# A minibinder for a Listeria DUF5082 protein

The surface covered on this Listeria DUF5082 domain-containing protein is a long hydrophobic strip between helices, with charged edges and a loop at one end. The binder lays two helices along it.

Target: MDEQMKKQQKSIYESKKRRLNAKSSTCGSCIADLKKAHTNLEAKIRDWETHKSKVYTGITGEIFVQNVFEGVVARELSKEFPESVKVMDDNITKAKEICNEVNQQIQSLQSLQSIINVDINSINNKIANL

Starting binder: SEFDKAEEALEKALDKLDDSYEKLRKAAKNKESNKKIKKEFKDILKKIEDVNKAVEEVIKAISEFLSKF

Here is the predicted structure of the unmutated complex.
């Protein structure tokens, strides 16, 4: 292969490599955004569970057992409280499902980035053998 | 961002729930009237509803963010 053909082939490889690097960079940016969202959502789920546990345990274990509150918490209040807690539990479950979906998307993008990096390495080897 | 705003609203709603719970706990400890204690309990149920709405907004914001990927 003459020197002009080698330069032309190298320019083609370098152009392909630039496009692959741009794709890898875009994947990296998306992964970073998703990781930040995942971290924030996980932290909020833990805060939500902590507040729920404090209020639920306090009401059921301390407030409902006291004679004064049993009289006030009669049929109407003792019925409403468990329904409100169930809504909280359902929302926590939904948030955990979304948290898992974000993590799955992160893993998918990481796999794509790994494939791109293998392709870049193959191109580097082809350039080196010119 | 809308996600950051929704998270802050949830934090404020949780703080208000904690405040309402402490009022109920104090009223029970001081053996206040049944009318007062029932009022404080009803306030907790309202604050739980407010927290649930804030959580739904967080869920909505994250779902919209995720749909971009």
């Amino acid at each position: 292969m003459d020197e002009q053909m080698k330069k032309q082939q190298k320019s083609i490889y370098e152009s392909k490599k630039r496009r692959l690097n741009a794709k890898s960079s875009t994947c990296g940016s998306c992964i970073a955004d998703l990781k930040k969202a995942h971290t924030n959502l996980e932290a909020k789920i833990r805060d939500w569970e902590t507040h729920k546990s404090k209020v639920y345990t306090g009401i059921t274990g301390e407030i409902f057992v006291q004679n004064v509150f049993e009289g006030v918490v009669a049929r109407e209040l003792s019925k409403e409280f468990p329904e409100s807690v169930k809504v909280m539990d359902d929302n926590i479950t939904k948030a955990k499902e979304i948290c898992n979906e974000v993590n799955q998307q992160i893993q998918s993008l990481q796999s794509l980035q790994s494939i791109i990096n293998v392709d870049i390495n193959s191109i580097n080897n082809k350039i080196a053998n010119l | 961002s809308e996600f950051d705003k929704a998270e802050e609203a949830l934090e404020k709603a949780l703080d208000k729930l904690d405040d309402s719970y402490e009022k109920l706990r104090k009223a029970a400890k001081n053996k206040e009237s049944n009318k007062k204690i029932k009022k404080e309990f009803k306030d907790i149920l309202k604050k739980i509803e407010d927290v649930n709405k804030a959580v739904e907004e967080v869920i909505k914001a994250i779902s919209e963010f995720l749909s971009k990927f």

All structures and binding outcomes are computed predictions, not measurements. Each candidate modifies the running best and is compared with it; mutations carry forward only where stated.

## Ile37→Trp and Val55→Thr

Binder Ile37 touches target Phe69, and binder Val55 meets target Trp48 and Asn91. The pair is instructive because it impairs predicted binding. Trp37 adds target Ile63 and Val68 while Thr55 keeps its partners, so contacts leave the loss unexplained.

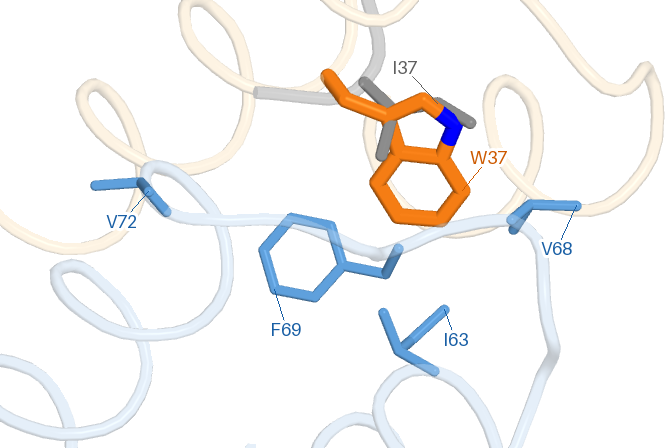
Ile37→Trp, old side chain gray and new orange, with target Ile63, Val68 and Phe69 in blue. The close-ups each come from a single predicted structure, whose polar contacts are dashed; the description keeps to bonds found in a majority of the models.

## Asn52→Leu and Leu66→Tyr

In the second helix, Asn52 rests on target Val87 and Met88, and Leu66 on target Val102. With both mutations in place, predicted binding is far worse. No reliable pose emerges to show why.

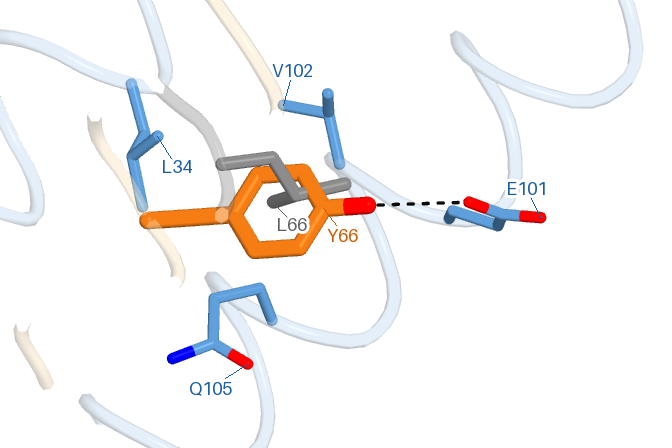
Leu66→Tyr near target Leu34, Val102 and Gln105.

## Glu49→Lys

Binder Glu49 has no lasting target contact. With lysine, the binder is predicted to hold about as firmly. Lys49 also finds no steady partner, which may explain the indifference.

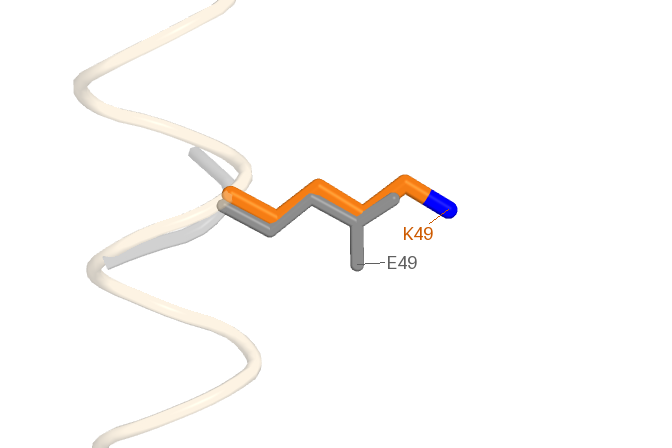
Glu49→Lys, with no target residue close enough to draw.

## Lys38→Leu and Phe65→Tyr

Binder Lys38 forms a salt bridge with target Glu76, while Phe65 lies against target Asp33 and Leu34. The computed verdict is destabilizing. Leu38 meets target Val73 and Leu77, and Tyr65 hydrogen-bonds to target Asp33. These gains may not repay losses that include a backbone hydrogen bond to target Gln105.

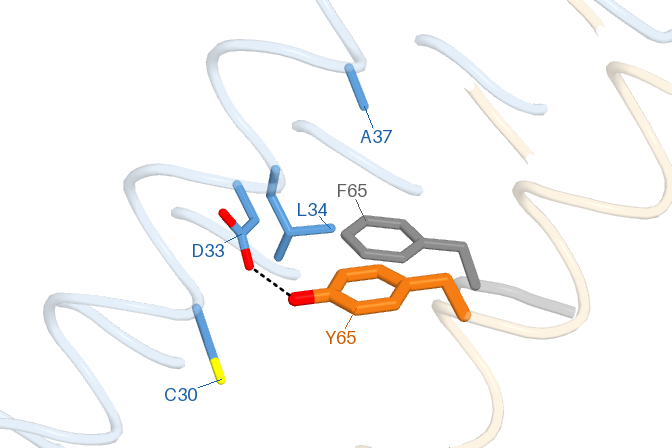
Phe65→Tyr beside target Asp33 and Leu34.

## Leu24→Tyr and Ile44→Pro

Binder Leu24 touches target Phe69, and Ile44 touches target Ile59. This pair merits attention because predicted binding falls sharply. The pose becomes uncertain. Proline lacks the amide hydrogen a helix needs, making it a suspect, though neither mutation is tested alone.

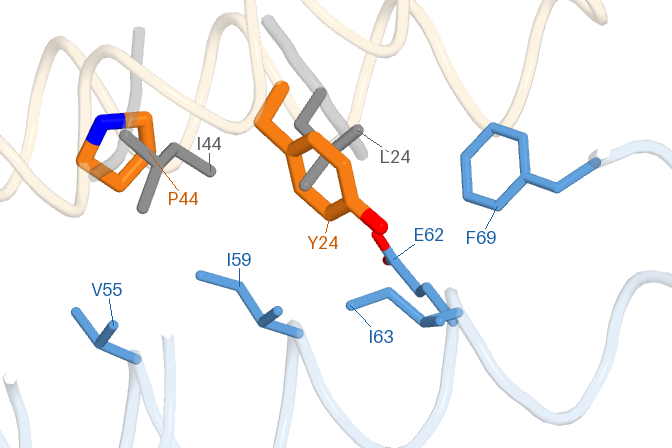
Leu24→Tyr and Ile44→Pro near target Ile59, Ile63 and Phe69.

## Asn34→Phe and Ile48→Met

Binder Asn34 grazes target Val68, while Ile48 sits against target Phe81, Ser84 and Met88. With these mutations in place, the binder is expected to bind worse. Phe34 reaches target Val73 and Met48 adds target Val85, but the distant hydrogen bond to target Gln105 disappears, perhaps reflecting a poorer overall fit.

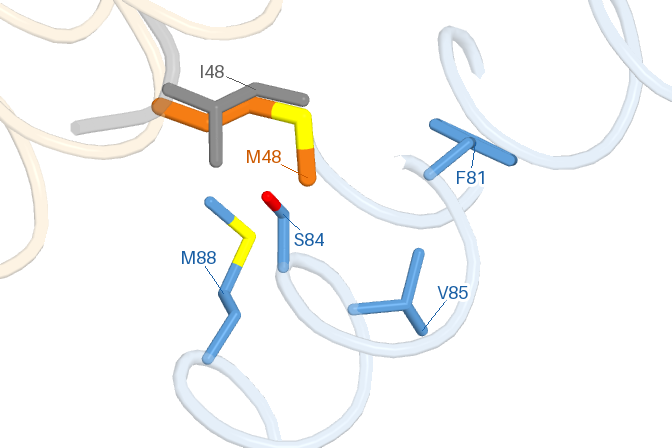
Ile48→Met among target Phe81, Ser84, Val85 and Met88.

## Phe3→Ile and Phe69→Met

At the binder's ends, Phe3 touches target Asn40, and Phe69 meets target Cys30, Leu34 and Gln105. With both replaced, the modelled grip is about as firm. Ile3 brushes target Ala37, and Met69 retains target Cys30 and Leu34, which may be enough hydrophobic cover.

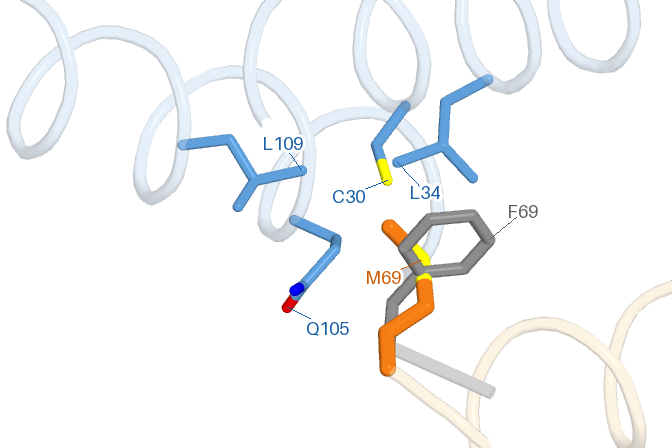
Binder Phe69→Met near target Cys30, Leu34 and Gln105.

## Tyr21→His and Phe69→His

Binder Tyr21 spans target Lys54, Val55, Gly58 and Ile59; binder Phe69 covers target Cys30, Leu34 and Gln105. The predicted effect on binding is destabilizing. His21 loses target Gly58 and Ile59, and His69 loses target Leu34. Smaller, more polar rings probably cover these patches less well.

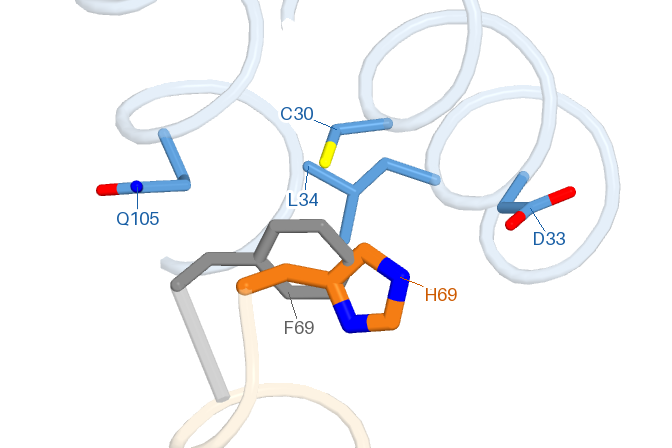
Binder Phe69→His near target Cys30, Leu34 and Gln105.

## Ala28→Met

Ala28, in the first helix, only brushes target Ile63. This mutation is worth examining because it weakens predicted binding. Methionine reaches target Ile63, Gln66 and Phe69, so more contact need not help; confining a flexible side chain beside the loop may cost more than it returns.

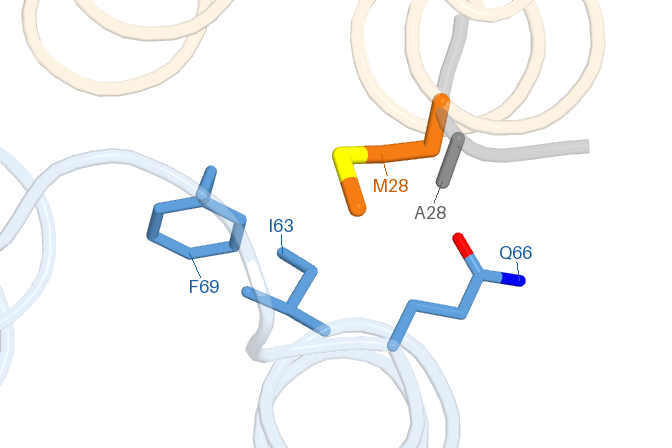
Ala28→Met beside target Ile63, Gln66 and Phe69.

## Leu24→Trp and Ile48→Asn

Binder Leu24 contacts target Phe69, and Ile48 contacts target Phe81, Ser84 and Met88. With both changes in place, modelled binding is worse. The pose shifts, with Trp24 adding target Ile59 and Ile63. Asn48 hydrogen-bonds to target Ser84 but gives up the hydrophobic packing, plausibly a poor trade.

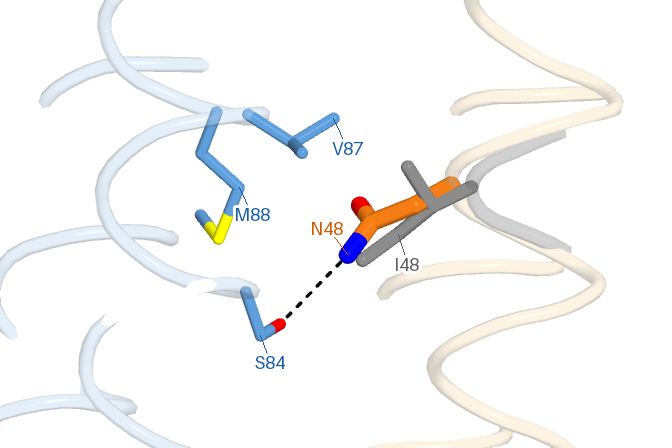
Ile48→Asn near target Ser84, Val87 and Met88, with the old binder overlaid on the new pose.

## Tyr21→Ile and Ser63→Trp

Binder Tyr21 covers target Lys54, Val55, Gly58 and Ile59, while Ser63 skims target Ile98. With these substitutions, the binder is predicted to hold less firmly. Ile21 keeps only target Val55, and Trp63 hardly reaches target Glu101. As with histidine, losing tyrosine's broad coverage may be the cost.

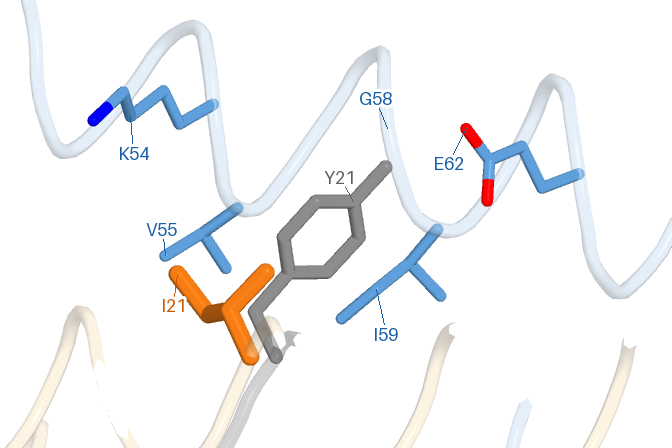
Tyr21→Ile beside target Lys54, Val55, Gly58 and Ile59.

## Lys38→Glu and Glu49→Lys

Binder Lys38 pairs with target Glu76, whereas Glu49 lacks a steady partner. The computed verdict is stabilizing, and both mutations enter the running best. Glu38 lies against target Val73, Lys49 remains unpaired, and binder Val51 gains target Met88.

Since Glu49→Lys alone changes little, Glu38 seems to matter, by itself or with Lys49. Salt bridges to target Glu76 and Glu80 are lost, so better packing is a likelier reason than charge pairing.

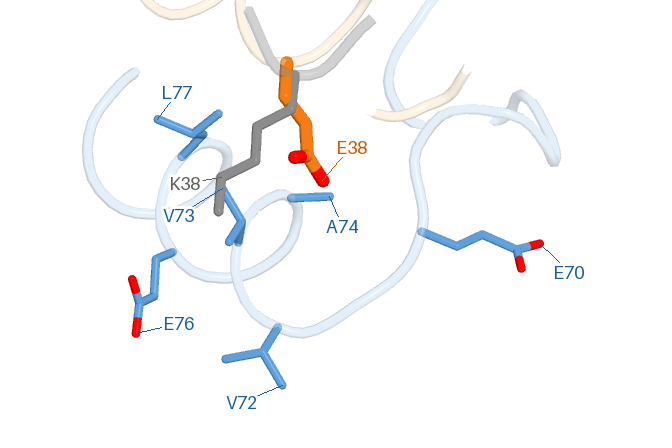
Lys38→Glu near target Val73, Glu76 and Leu77.

## Ile44→Val and Ile62→Ala

In the running best, Ile44 grazes target Val55 and Ile59, and Ile62 meets target Ile98. The pair deserves a look because it improves predicted binding, and it carries forward. Both smaller residues keep those contacts, while binder Phe3 gains target Leu41 and binder Leu66 gains target Glu101 and Gln105. Less bulk may let neighbours settle closer.

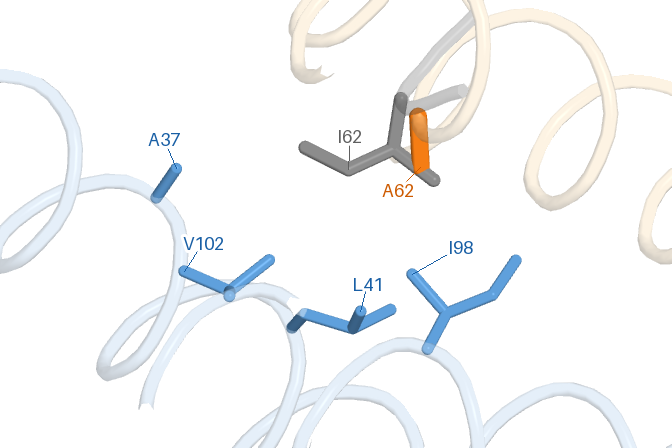
Ile62→Ala near target Leu41 and Ile98.

## Lys49→Tyr and Ala62→Leu

Binder Lys49 now forms a salt bridge with target Glu80, and Ala62 touches target Ile98. With both replaced, binding is expected to be worse. Tyr49 loses the bridge, and Leu62 reaches target Leu41 as binder Phe3 loses it. Either lost charge pairing or crowding could be responsible.

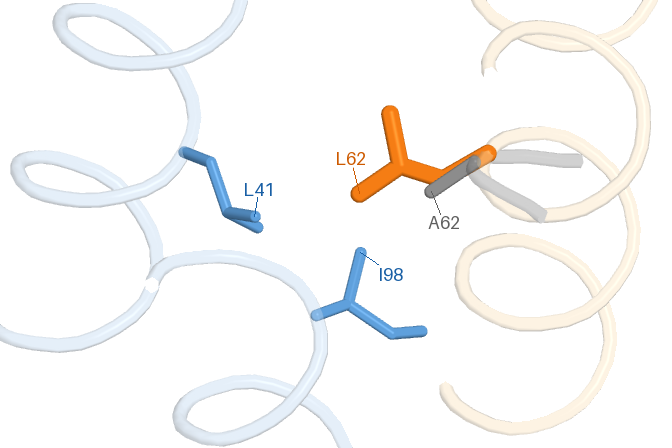
Ala62→Leu beside target Leu41 and Ile98.

## Glu7→Tyr and Phe69→Met

Binder Glu7 touches target Lys44 and hydrogen-bonds to the backbone of target Leu41; binder Phe69 meets target Cys30, Leu34 and Gln105. With these mutations, the predicted hold is far weaker. Tyr7 adds target Asn40, binder Phe3 loses target Leu41, and Met69 loses target Gln105. The earlier tolerance of Met69 casts suspicion on Tyr7, although the background differs.

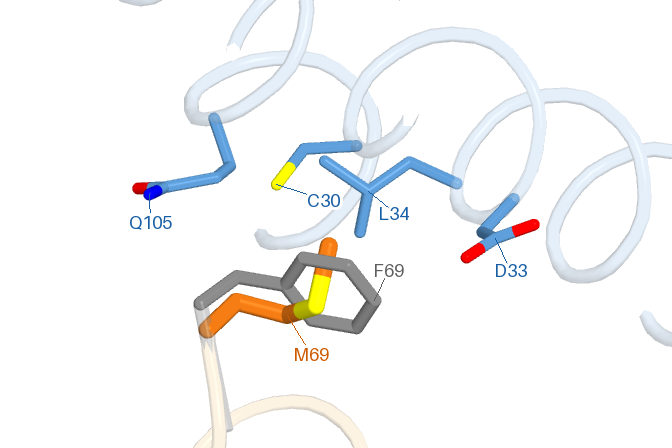
Binder Phe69→Met near target Cys30, Asp33, Leu34 and Gln105.

## Phe41→Ile and Asn52→Gln

Binder Phe41 nestles among target Ile59, Ile63, Phe64, Phe69, Leu77 and Phe81, while Asn52 meets target Val87 and Met88. The computed effect is strongly destabilizing. Ile41 retains only target Leu77, and Gln52 trades target Met88 for a hydrogen bond to the backbone of target Ser84. An underfilled hydrophobic pocket is a plausible cause, though the mutations are not separated.

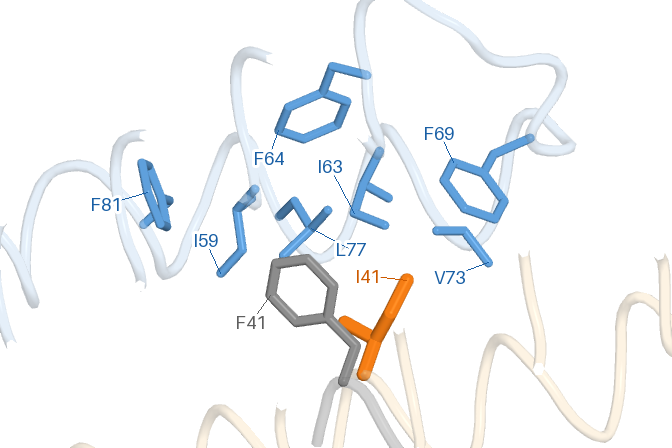
Phe41→Ile among target Ile59, Phe64, Phe69, Leu77 and Phe81.

## Val55→Gly

Binder Val55 lies against target Trp48 and Asn91. The mutation is notable because it improves predicted binding, and it joins the running best. Glycine scarcely touches either residue, but binder Leu10 gains target Trp48, and binder Asn52 hydrogen-bonds to the backbone of target Ser84 and Met88. Glycine usually costs helix stability; here a closer approach may outweigh that.

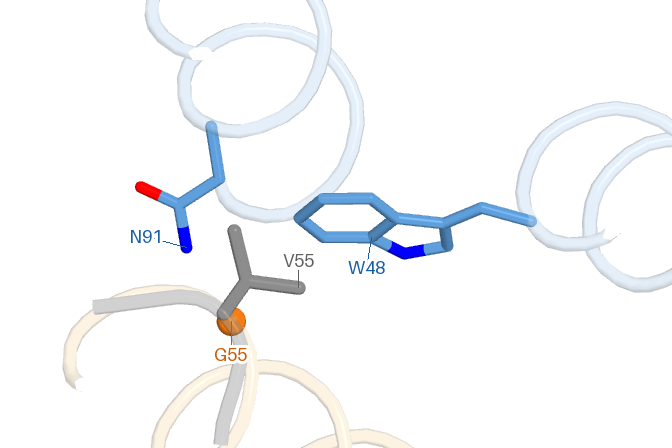
Binder Val55→Gly beside target Trp48 and Asn91.

## What this target wants from a binder

The overall best combines Lys38→Glu, Ile44→Val, Glu49→Lys, Val55→Gly and Ile62→Ala. Its interface is confidently modelled, and its predicted binding is far better than the starting binder's.

Final binder: SEFDKAEEALEKALDKLDDSYEKLRKAAKNKESNKKIEKEFKDVLKKIKDVNKAGEEVIKAASEFLSKF

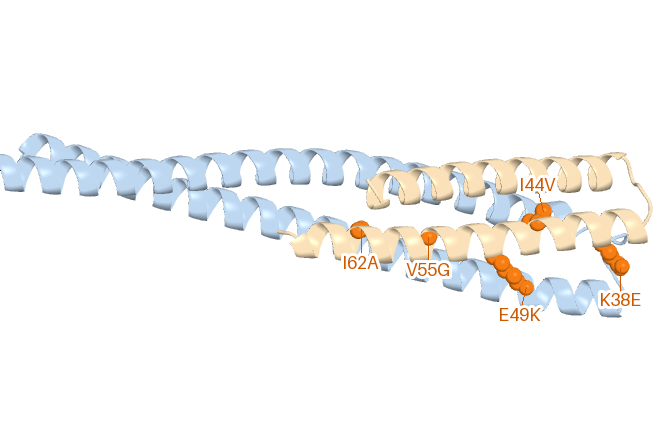
The final complex, target pale blue and binder pale orange, with mutated side chains as orange spheres.

The predictions favor broad aromatic side chains at binder positions 21 and 41, with tyrosine over target Val55 and Ile59 and phenylalanine in the pocket around target Phe64 and Phe81. They also favor keeping hydrophobic Ile48 and hydrogen-bonding Asn52 near target Met88, although all these preferences come from paired mutations.

Small residues are favored at binder positions 55 and 62, facing target Trp48 and Ile98. Along the edges, the best model places binder Glu7 and Glu11 by target Lys44, Asp18 and Glu22 by target Lys54, Glu38 by target Val73, and Lys49 by target Glu80.

The predictions argue against proline within a helix, shrinking the central aromatics, and adding bulk merely to gain contacts.